# Tuning a minibinder against a bacterial nucleotidyltransferase domain protein

The target is a bacterial polymerase beta nucleotidyltransferase domain-containing protein: MKYGLPINTLVKIQNVFAQHPEVEQVLLYGSRAKGNYKPGSDIDLTILGSDANEQLLSLLLTQLDDLNTPYLMDVSLYSQIDSVDLKKHIDNYGQVFYSRSLK

The starting design is an 81-residue minibinder: SKELRAYLIVEQLRAFKREGLQLLKLAQRKEKVEEVKKALAAIDKAVTKILKENPDDDEIVSHVEKVKKLIRLSRAFLAAN

Here is the predicted structure of the unmutated complex.
Amino acid sequence: MKYGLPINTLVKIQNVFAQHPEVEQVLLYGSRAKGNYKPGSDIDLTILGSDANEQLLSLLLTQLDDLNTPYLMDVSLYSQIDSVDLKKHIDNYGQVFYSRSLK
Amino acid sequence: SKELRAYLIVEQLRAFKREGLQLLKLAQRKEKVEEVKKALAAIDKAVTKILKENPDDDEIVSHVEKVKKLIRLSRAFLAAN
């Protein structure tokens, strides 16, 4: 268990991101990053990458849903977050969920 | 109670997110386009009303914005060639 998620679920999600080189990093935030989650809490993710755009985001959303996990995943592009308070939360509590391998 | 009502609204918004993901899949495949447009419009109207009735509830507002994002993404696929 990590972030209140089974390790095999984490790996399945990470493998989706690994298929897309535009995804440089993914940060986990929200209750699962703070440690105050409930079993049914959403998985809040935000994507870093200069080539990540809304077309990629749409594909990722549907690929992640196709994993058939019991979790609802909220995914955003970090570059599109306008809320100062949300960005501060991510900067303070965000956990590196995935980093692209450059090898 | 107010707490139960807010809980039920959030559960409705989560159901709209699940429906929105299915509509996004159909939009990506250009399947049932007119039915998808109609469903997106219905969800959009419903969440707009929820937002109007609950403008100061930060959790509700956040869920509405996430549903509206799925609608916007789906409409972008339907507008593309």

The site includes a helical stretch of the target from E54 to D66, the strand residues D44 and M73 to S76, and the loop residues D42 and L72. The binder meets it with helices 1 and 3.

All structures and binding outcomes here come from computation, not experiment. Each trial mutates the binder and is compared with the current lead, initially the starting design.

## Trial 1: R14N, K25H, L73H

What happens with R14N and K25H in helix 1 and L73H in helix 3?

Prediction: Affinity falls sharply, and the model cannot place the binder reliably. Originally, binder R14 pairs with target D42, binder K25 with target D65 and D66, and binder L73 rests against target E54 and L57. Losing charge and hydrophobic surface together may be the cause.

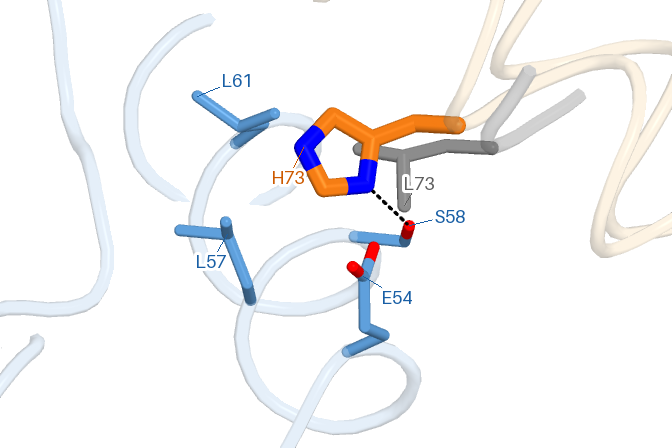
L73H near target E54, L57, S58 and L61, with the old side chain gray, the new one orange and target residues blue. Each close-up shows one of several predicted models, with close polar atoms joined by dashes; some don't hold up in repeat predictions, and the text doesn't count them.

## Trial 2: K25E, L73M

How does the binder respond to K25E and L73M?

Prediction: It is much less likely to bind, by the model, and has no dependable pose. Methionine keeps binder position 73 hydrophobic, so suspicion falls on E25, which would bring negative charge to the target's acidic D65 and D66.

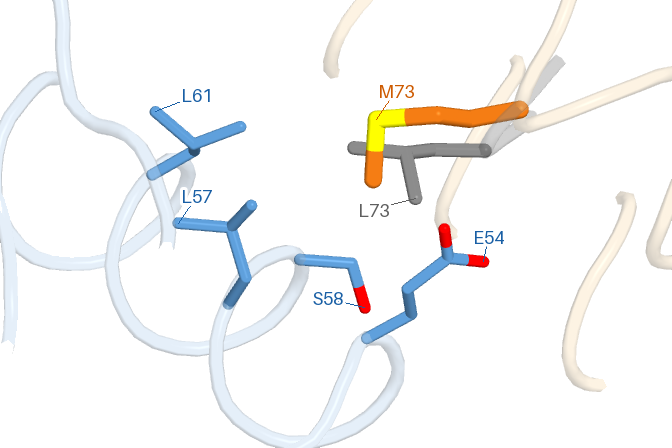
L73M near target E54, L57, S58 and L61.

## Trial 3: R14L, L21F

What do R14L and L21F do in helix 1?

Prediction: The variant scores far below the current lead, with its placement unresolved. Binder L14 cannot form a salt bridge with target D42, and phenylalanine may be too bulky where binder L21 meets target L61 and D65.

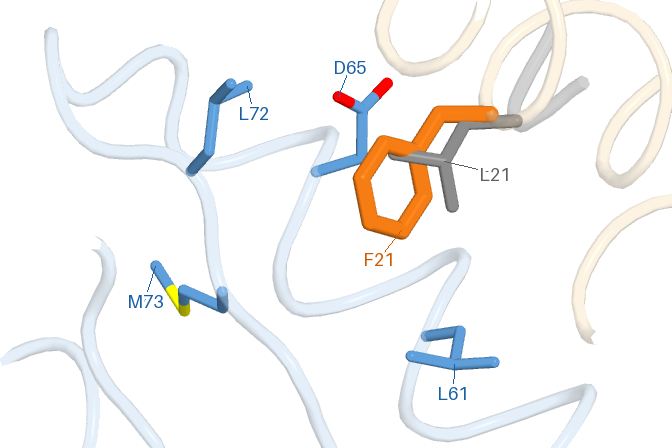
L21F near target L61, D65, L72 and M73.

## Trial 4: K17Y, H63R

What follows from K17Y in helix 1 and H63R in helix 3?

Prediction: Affinity rises, and this variant becomes the current lead. Binder position 17 gives up salt bridges to target D42 and D74, but the tyrosine still lies against target L72 and hydrogen-bonds to the M73 backbone. Binder H63 only grazes target D42, whereas R63 forms a salt bridge with it. The mutations may be complementary, with arginine taking over the charge pairing.

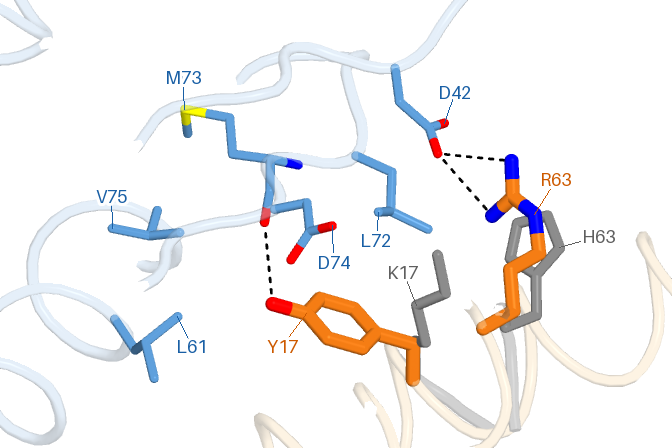
K17Y and H63R near target D42, L72, M73 and D74.

## Trial 5: R14A, L21Y

How does the current lead take R14A and L21Y?

Prediction: Affinity is much lower, and no trustworthy pose emerges. As in trial 3, the binder loses R14's charge beside target D42 and gains a ring where L21 meets target L61. Either could be responsible.

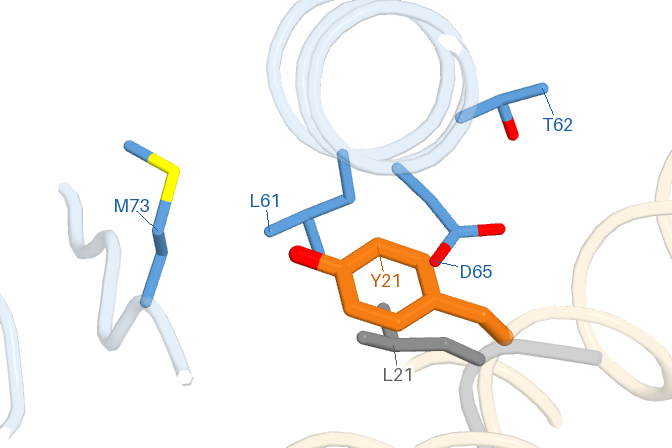
L21Y near target L61, T62, D65 and M73.

## Trial 6: L24K, K66L

What if leucine and lysine trade places through L24K and K66L?

Prediction: Binding becomes far less likely, and the model settles on no clear arrangement. Binder L24 covers target S58, L61 and T62, where a charge may be costly to bury. Binder K66 lies against target D74, whose charge leucine cannot complement.

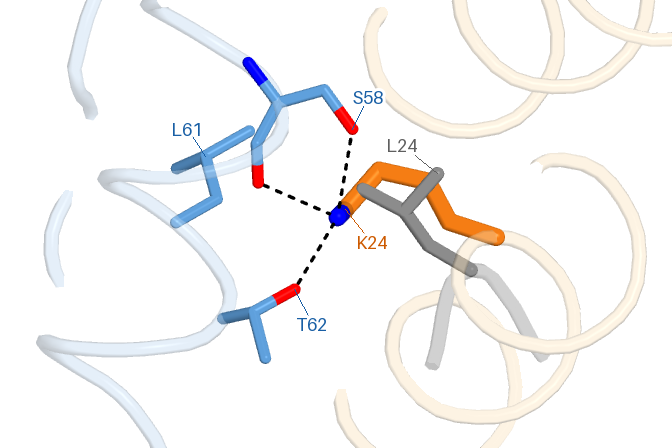
L24K near target S58, L61 and T62.

## Trial 7: K25I, Q28G, F77M

Where do K25I and Q28G in helix 1, with F77M in helix 3, leave the design?

Prediction: It scores well below the current lead. Binder I25 still touches target T62 but loses the salt bridges to D65 and D66. Glycine removes binder Q28's hydrogen bonds to target T62 and the S58 backbone, and may loosen the helix. Binder M77 keeps target S58 and adds Q55, apparently too little to compensate.

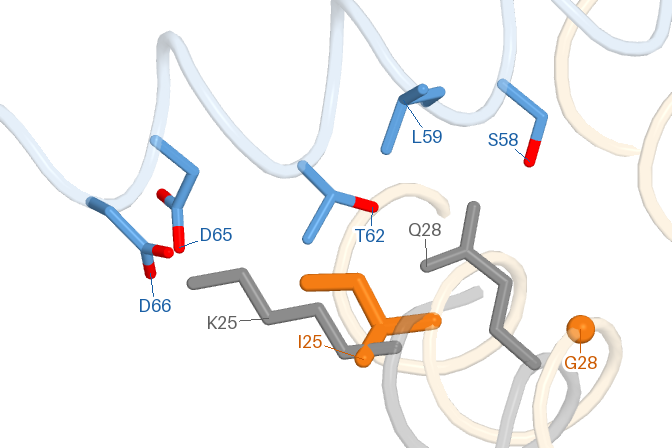
K25I and Q28G near target S58, T62, D65 and D66.

## Trial 8: R18Y, L24F

What comes of adding rings to helix 1 with R18Y and L24F?

Prediction: Affinity drops steeply. Binder R18 has no stable contact, and Y18 only brushes target D65. Binder F24 keeps target S58 and L61 but loses T62, against which binder Q28 also stops packing. The ring may fit poorly against the target helix.

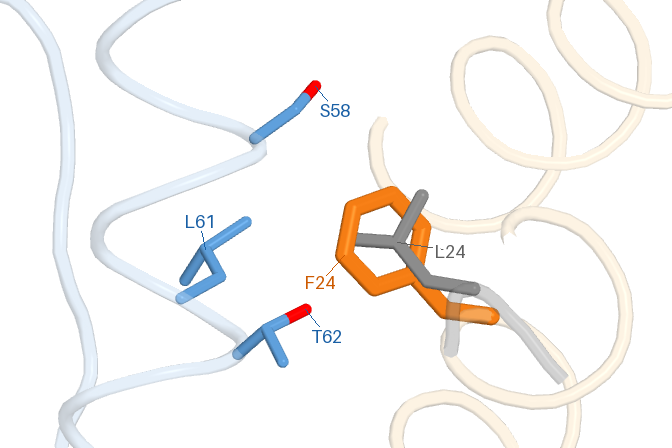
L24F near target S58, L61 and T62.

## Trial 9: Y17F, S62L, K66R

What is the effect of Y17F in helix 1 with S62L and K66R in helix 3?

Prediction: Affinity is higher, so all three mutations carry into the current lead. Binder F17 loses the backbone hydrogen bond but spreads from target L72 across M73 and D74. Where binder K66 merely rests on target D74, R66 forms salt bridges with D44 and D74 and hydrogen-bonds to Y29, plausibly helped by its broad guanidinium group. Binder position 62 goes from no stable contact to skimming target L86.

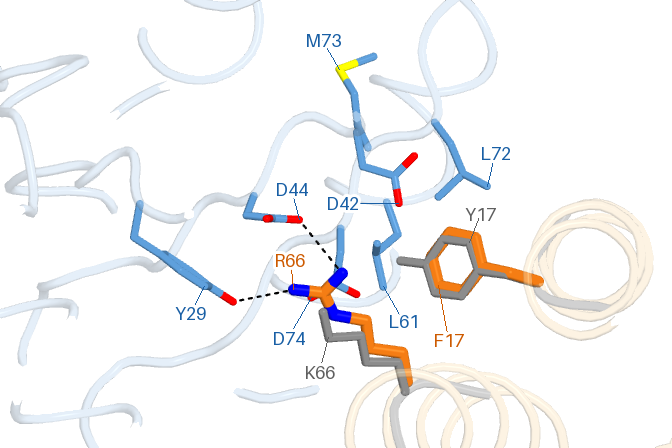
Y17F and K66R near target Y29, D44, L72, M73 and D74.

## Trial 10: R72I, L73Y, F77E

How does helix 3 handle R72I, L73Y and F77E?

Prediction: Affinity is about the same, and the current lead stays. Binder I72 loses the salt bridge to target E54. Binder Y73 keeps leucine's contacts with target E54, L57 and S58 and extends to L61, while binder E77 replaces packing against S58 with a hydrogen bond. Gains and losses may cancel.

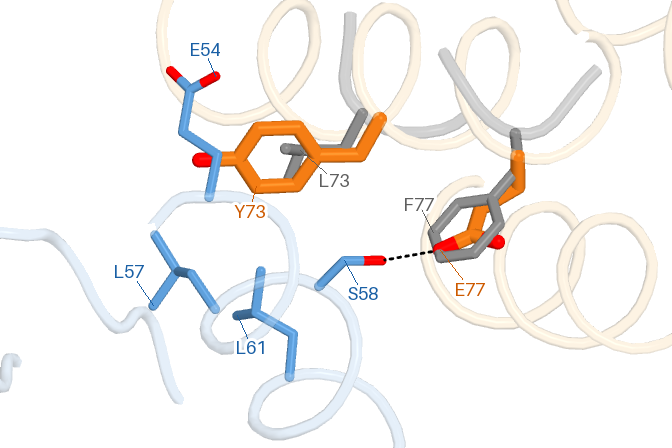
L73Y and F77E near target E54, L57, S58 and L61.

## Trial 11: L24A, F77L

What happens when L24A and F77L shorten two side chains?

Prediction: Affinity falls a long way. Binder A24 loses target T62 and hardly reaches S58, while binder position 77 shifts from target S58 to E54 and Q55. Binder Q28 also loses its bond to the S58 backbone, suggesting that this part of the target helix is left poorly covered.

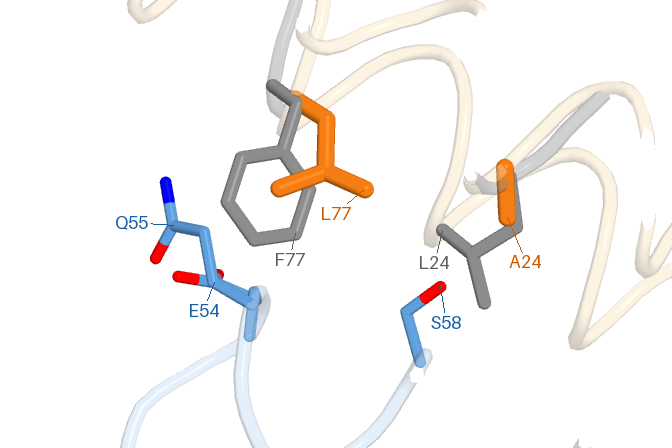
F77L and L24A near target E54, Q55 and S58, with the old and new binders superimposed.

## Trial 12: L21I, R66L, L73Q

How do L21I, R66L and L73Q fare together?

Prediction: The variant is far less likely to bind. Binder I21 retains target L61 and D65. Binder L66 still touches target D74 but forfeits arginine's polar bonds, and binder Q73 hydrogen-bonds to target S58 but leaves L57. These helix 3 losses look the likelier causes.

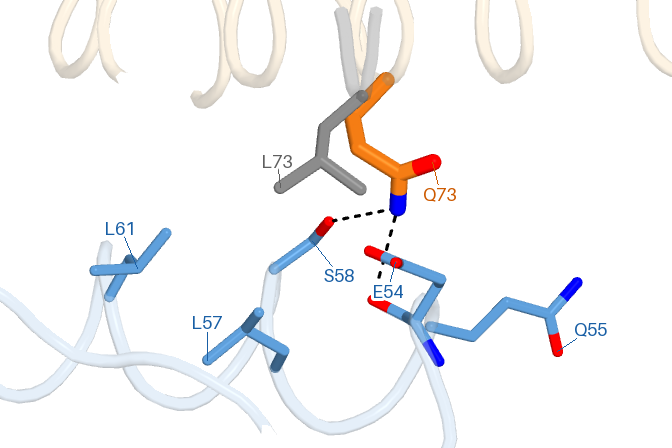
L73Q near target E54, L57, S58 and L61.

## Trial 13: R66Y, R72H

What if R66Y and R72H replace two arginines in helix 3?

Prediction: Affinity is much lower. Binder Y66 hydrogen-bonds to target Y29 but cannot form salt bridges with D44 and D74, and binder H72 holds target E54 by only a hydrogen bond. Binder K69 also releases target D74 and V75. Since trial 10 tolerates losing R72, position 66 is the stronger suspect.

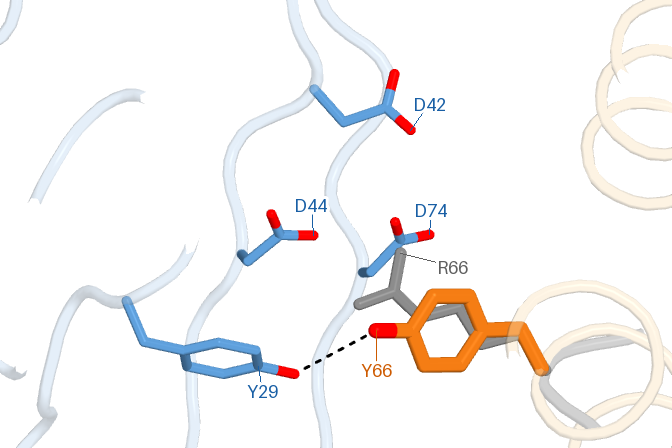
R66Y near target Y29, D42, D44 and D74.

## Trial 14: F17H, R66K

What do F17H and R66K change?

Prediction: The variant scores level with the current lead and is not adopted. Binder H17 lies against target L72 and D74 and hydrogen-bonds to the M73 backbone. Binder K66 loses target Y29 and the salt bridge to D74, but still pairs with D44. A ring at 17 and a positive charge at 66 may matter more than the exact residues.

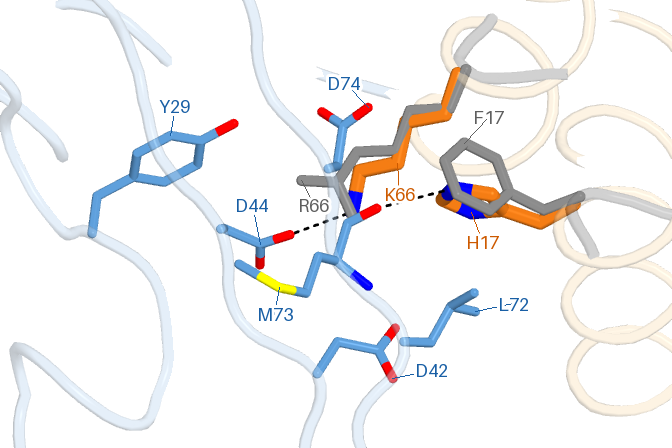
F17H and R66K near target D44, L72, M73 and D74.

## Trial 15: L24M, K69Q, L73V

What results from L24M in helix 1 with K69Q and L73V in helix 3?

Prediction: Affinity declines sharply. Binder M24 keeps target S58 but not T62. Binder Q69 lacks lysine's salt bridge to target D74 and hydrogen bond to the V75 backbone. Binder V73 scarcely meets target S58 and seems too short to reach L57.

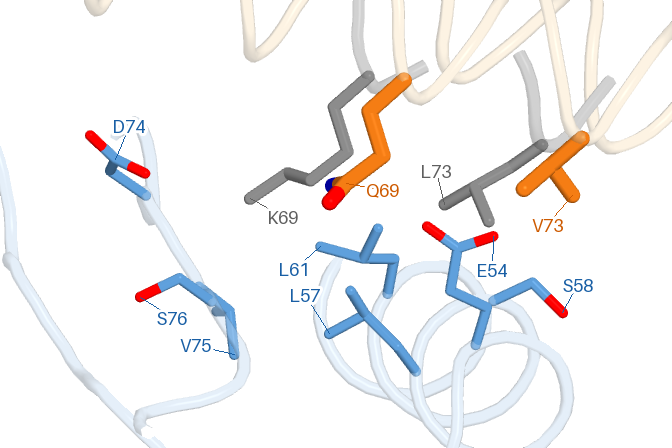
K69Q and L73V near target L57, S58, D74 and V75.

## Trial 16: L21M, K69I, L73K

How does the design respond to L21M, K69I and L73K?

Prediction: It scores far below the current lead, and its pose is uncertain. Binder I69 cannot make lysine's bonds to target D74 and V75, while binder K73 would put a charge beside target L57. The effect of binder M21, replacing the leucine against target L61, cannot be separated.

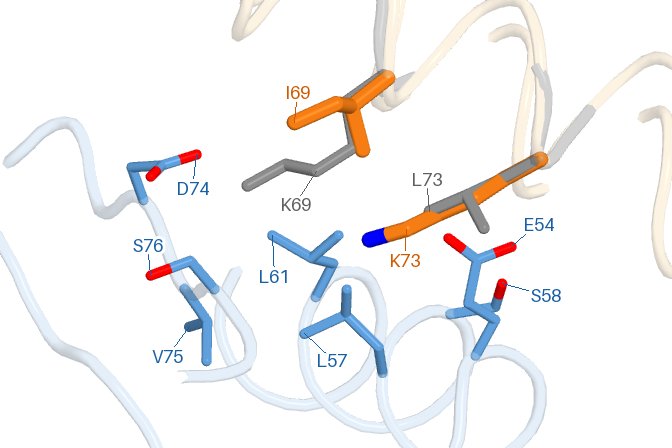
L73K and K69I near target L57, D74 and V75, with the two designs superimposed.

## Trial 17: R14I, R18M, R66M

What happens when R14I, R18M and R66M turn arginines into hydrophobic residues?

Prediction: Affinity is lower. Binder I14 keeps target L72 but loses the salt bridge to D42, and binder M18 gives up a faint contact with L72. Binder M66 lies on target L72 and D74 without arginine's polar bonds. Retained packing may soften the loss of charge, though the contacts do not clearly explain why this drop is smaller than the earlier ones.

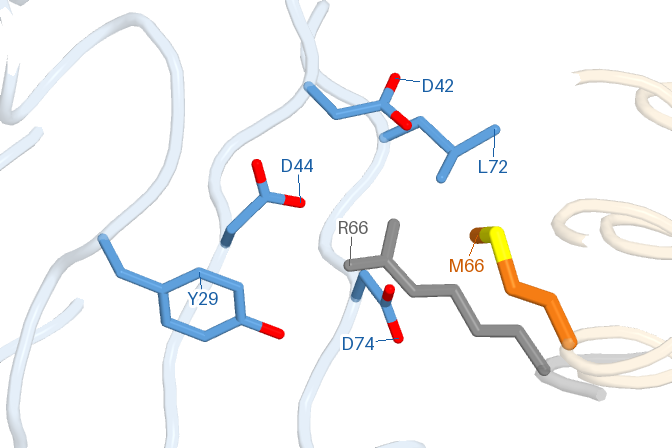
R66M near target Y29, D44, L72 and D74.

## Trial 18: A15G, L62K

What is the outcome of A15G in helix 1 and L62K in helix 3?

Prediction: Affinity is essentially unchanged, and the current lead stands. Binder position 15 has no stable contact either way, and binder K62 drops leucine's slight touch on target L86. Both positions appear peripheral.

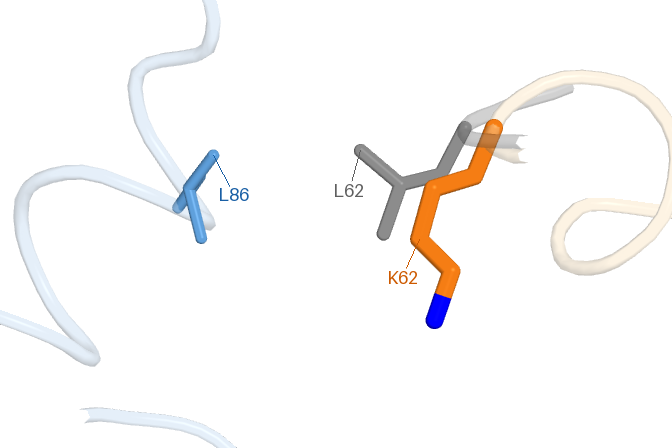
L62K near target L86.

## The final design

The best design comes from trial 9 and differs from the start by K17F, S62L, H63R and K66R. Its predicted affinity is much higher than the starting design's, and the model is confident in its interface.

Final sequence: SKELRAYLIVEQLRAFFREGLQLLKLAQRKEKVEEVKKALAAIDKAVTKILKENPDDDEIVLRVERVKKLIRLSRAFLAAN

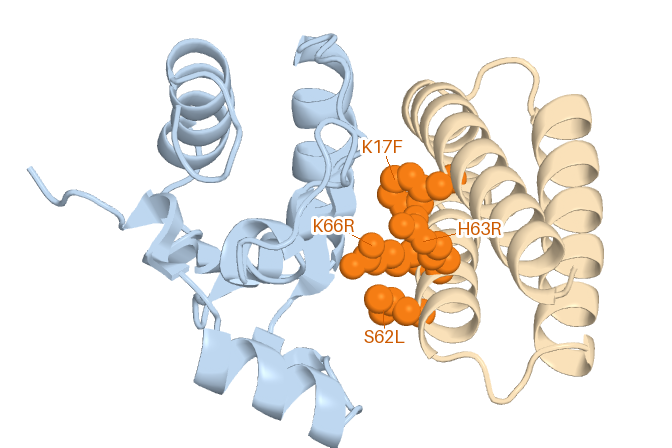
The whole final complex, with the target pale blue, the binder pale orange and side chains that differ from the start as orange spheres.

## What this target wants

Because mutations are always tested in groups, individual preferences are inferences. The predictions favor positive charge facing the target's aspartates: binder R14 and R63 at D42, arginine or lysine at binder 66 near D44 and D74, binder K69 at D74, and binder K25 at D65 and D66. They also favor a ring at binder 17, over target L72 to D74.

Along the target helix, the model prefers leucine at binder 21 and 24, Q28 for hydrogen bonds to target S58 and T62, and leucine or tyrosine at binder 73 against target L57. Binder positions 15, 62, 72 and 77 tolerate some change.

The predictions argue against removing the positive charge at binder 14, 25, 66 or 69, placing rings at 21, replacing L24, or making 73 small or strongly polar.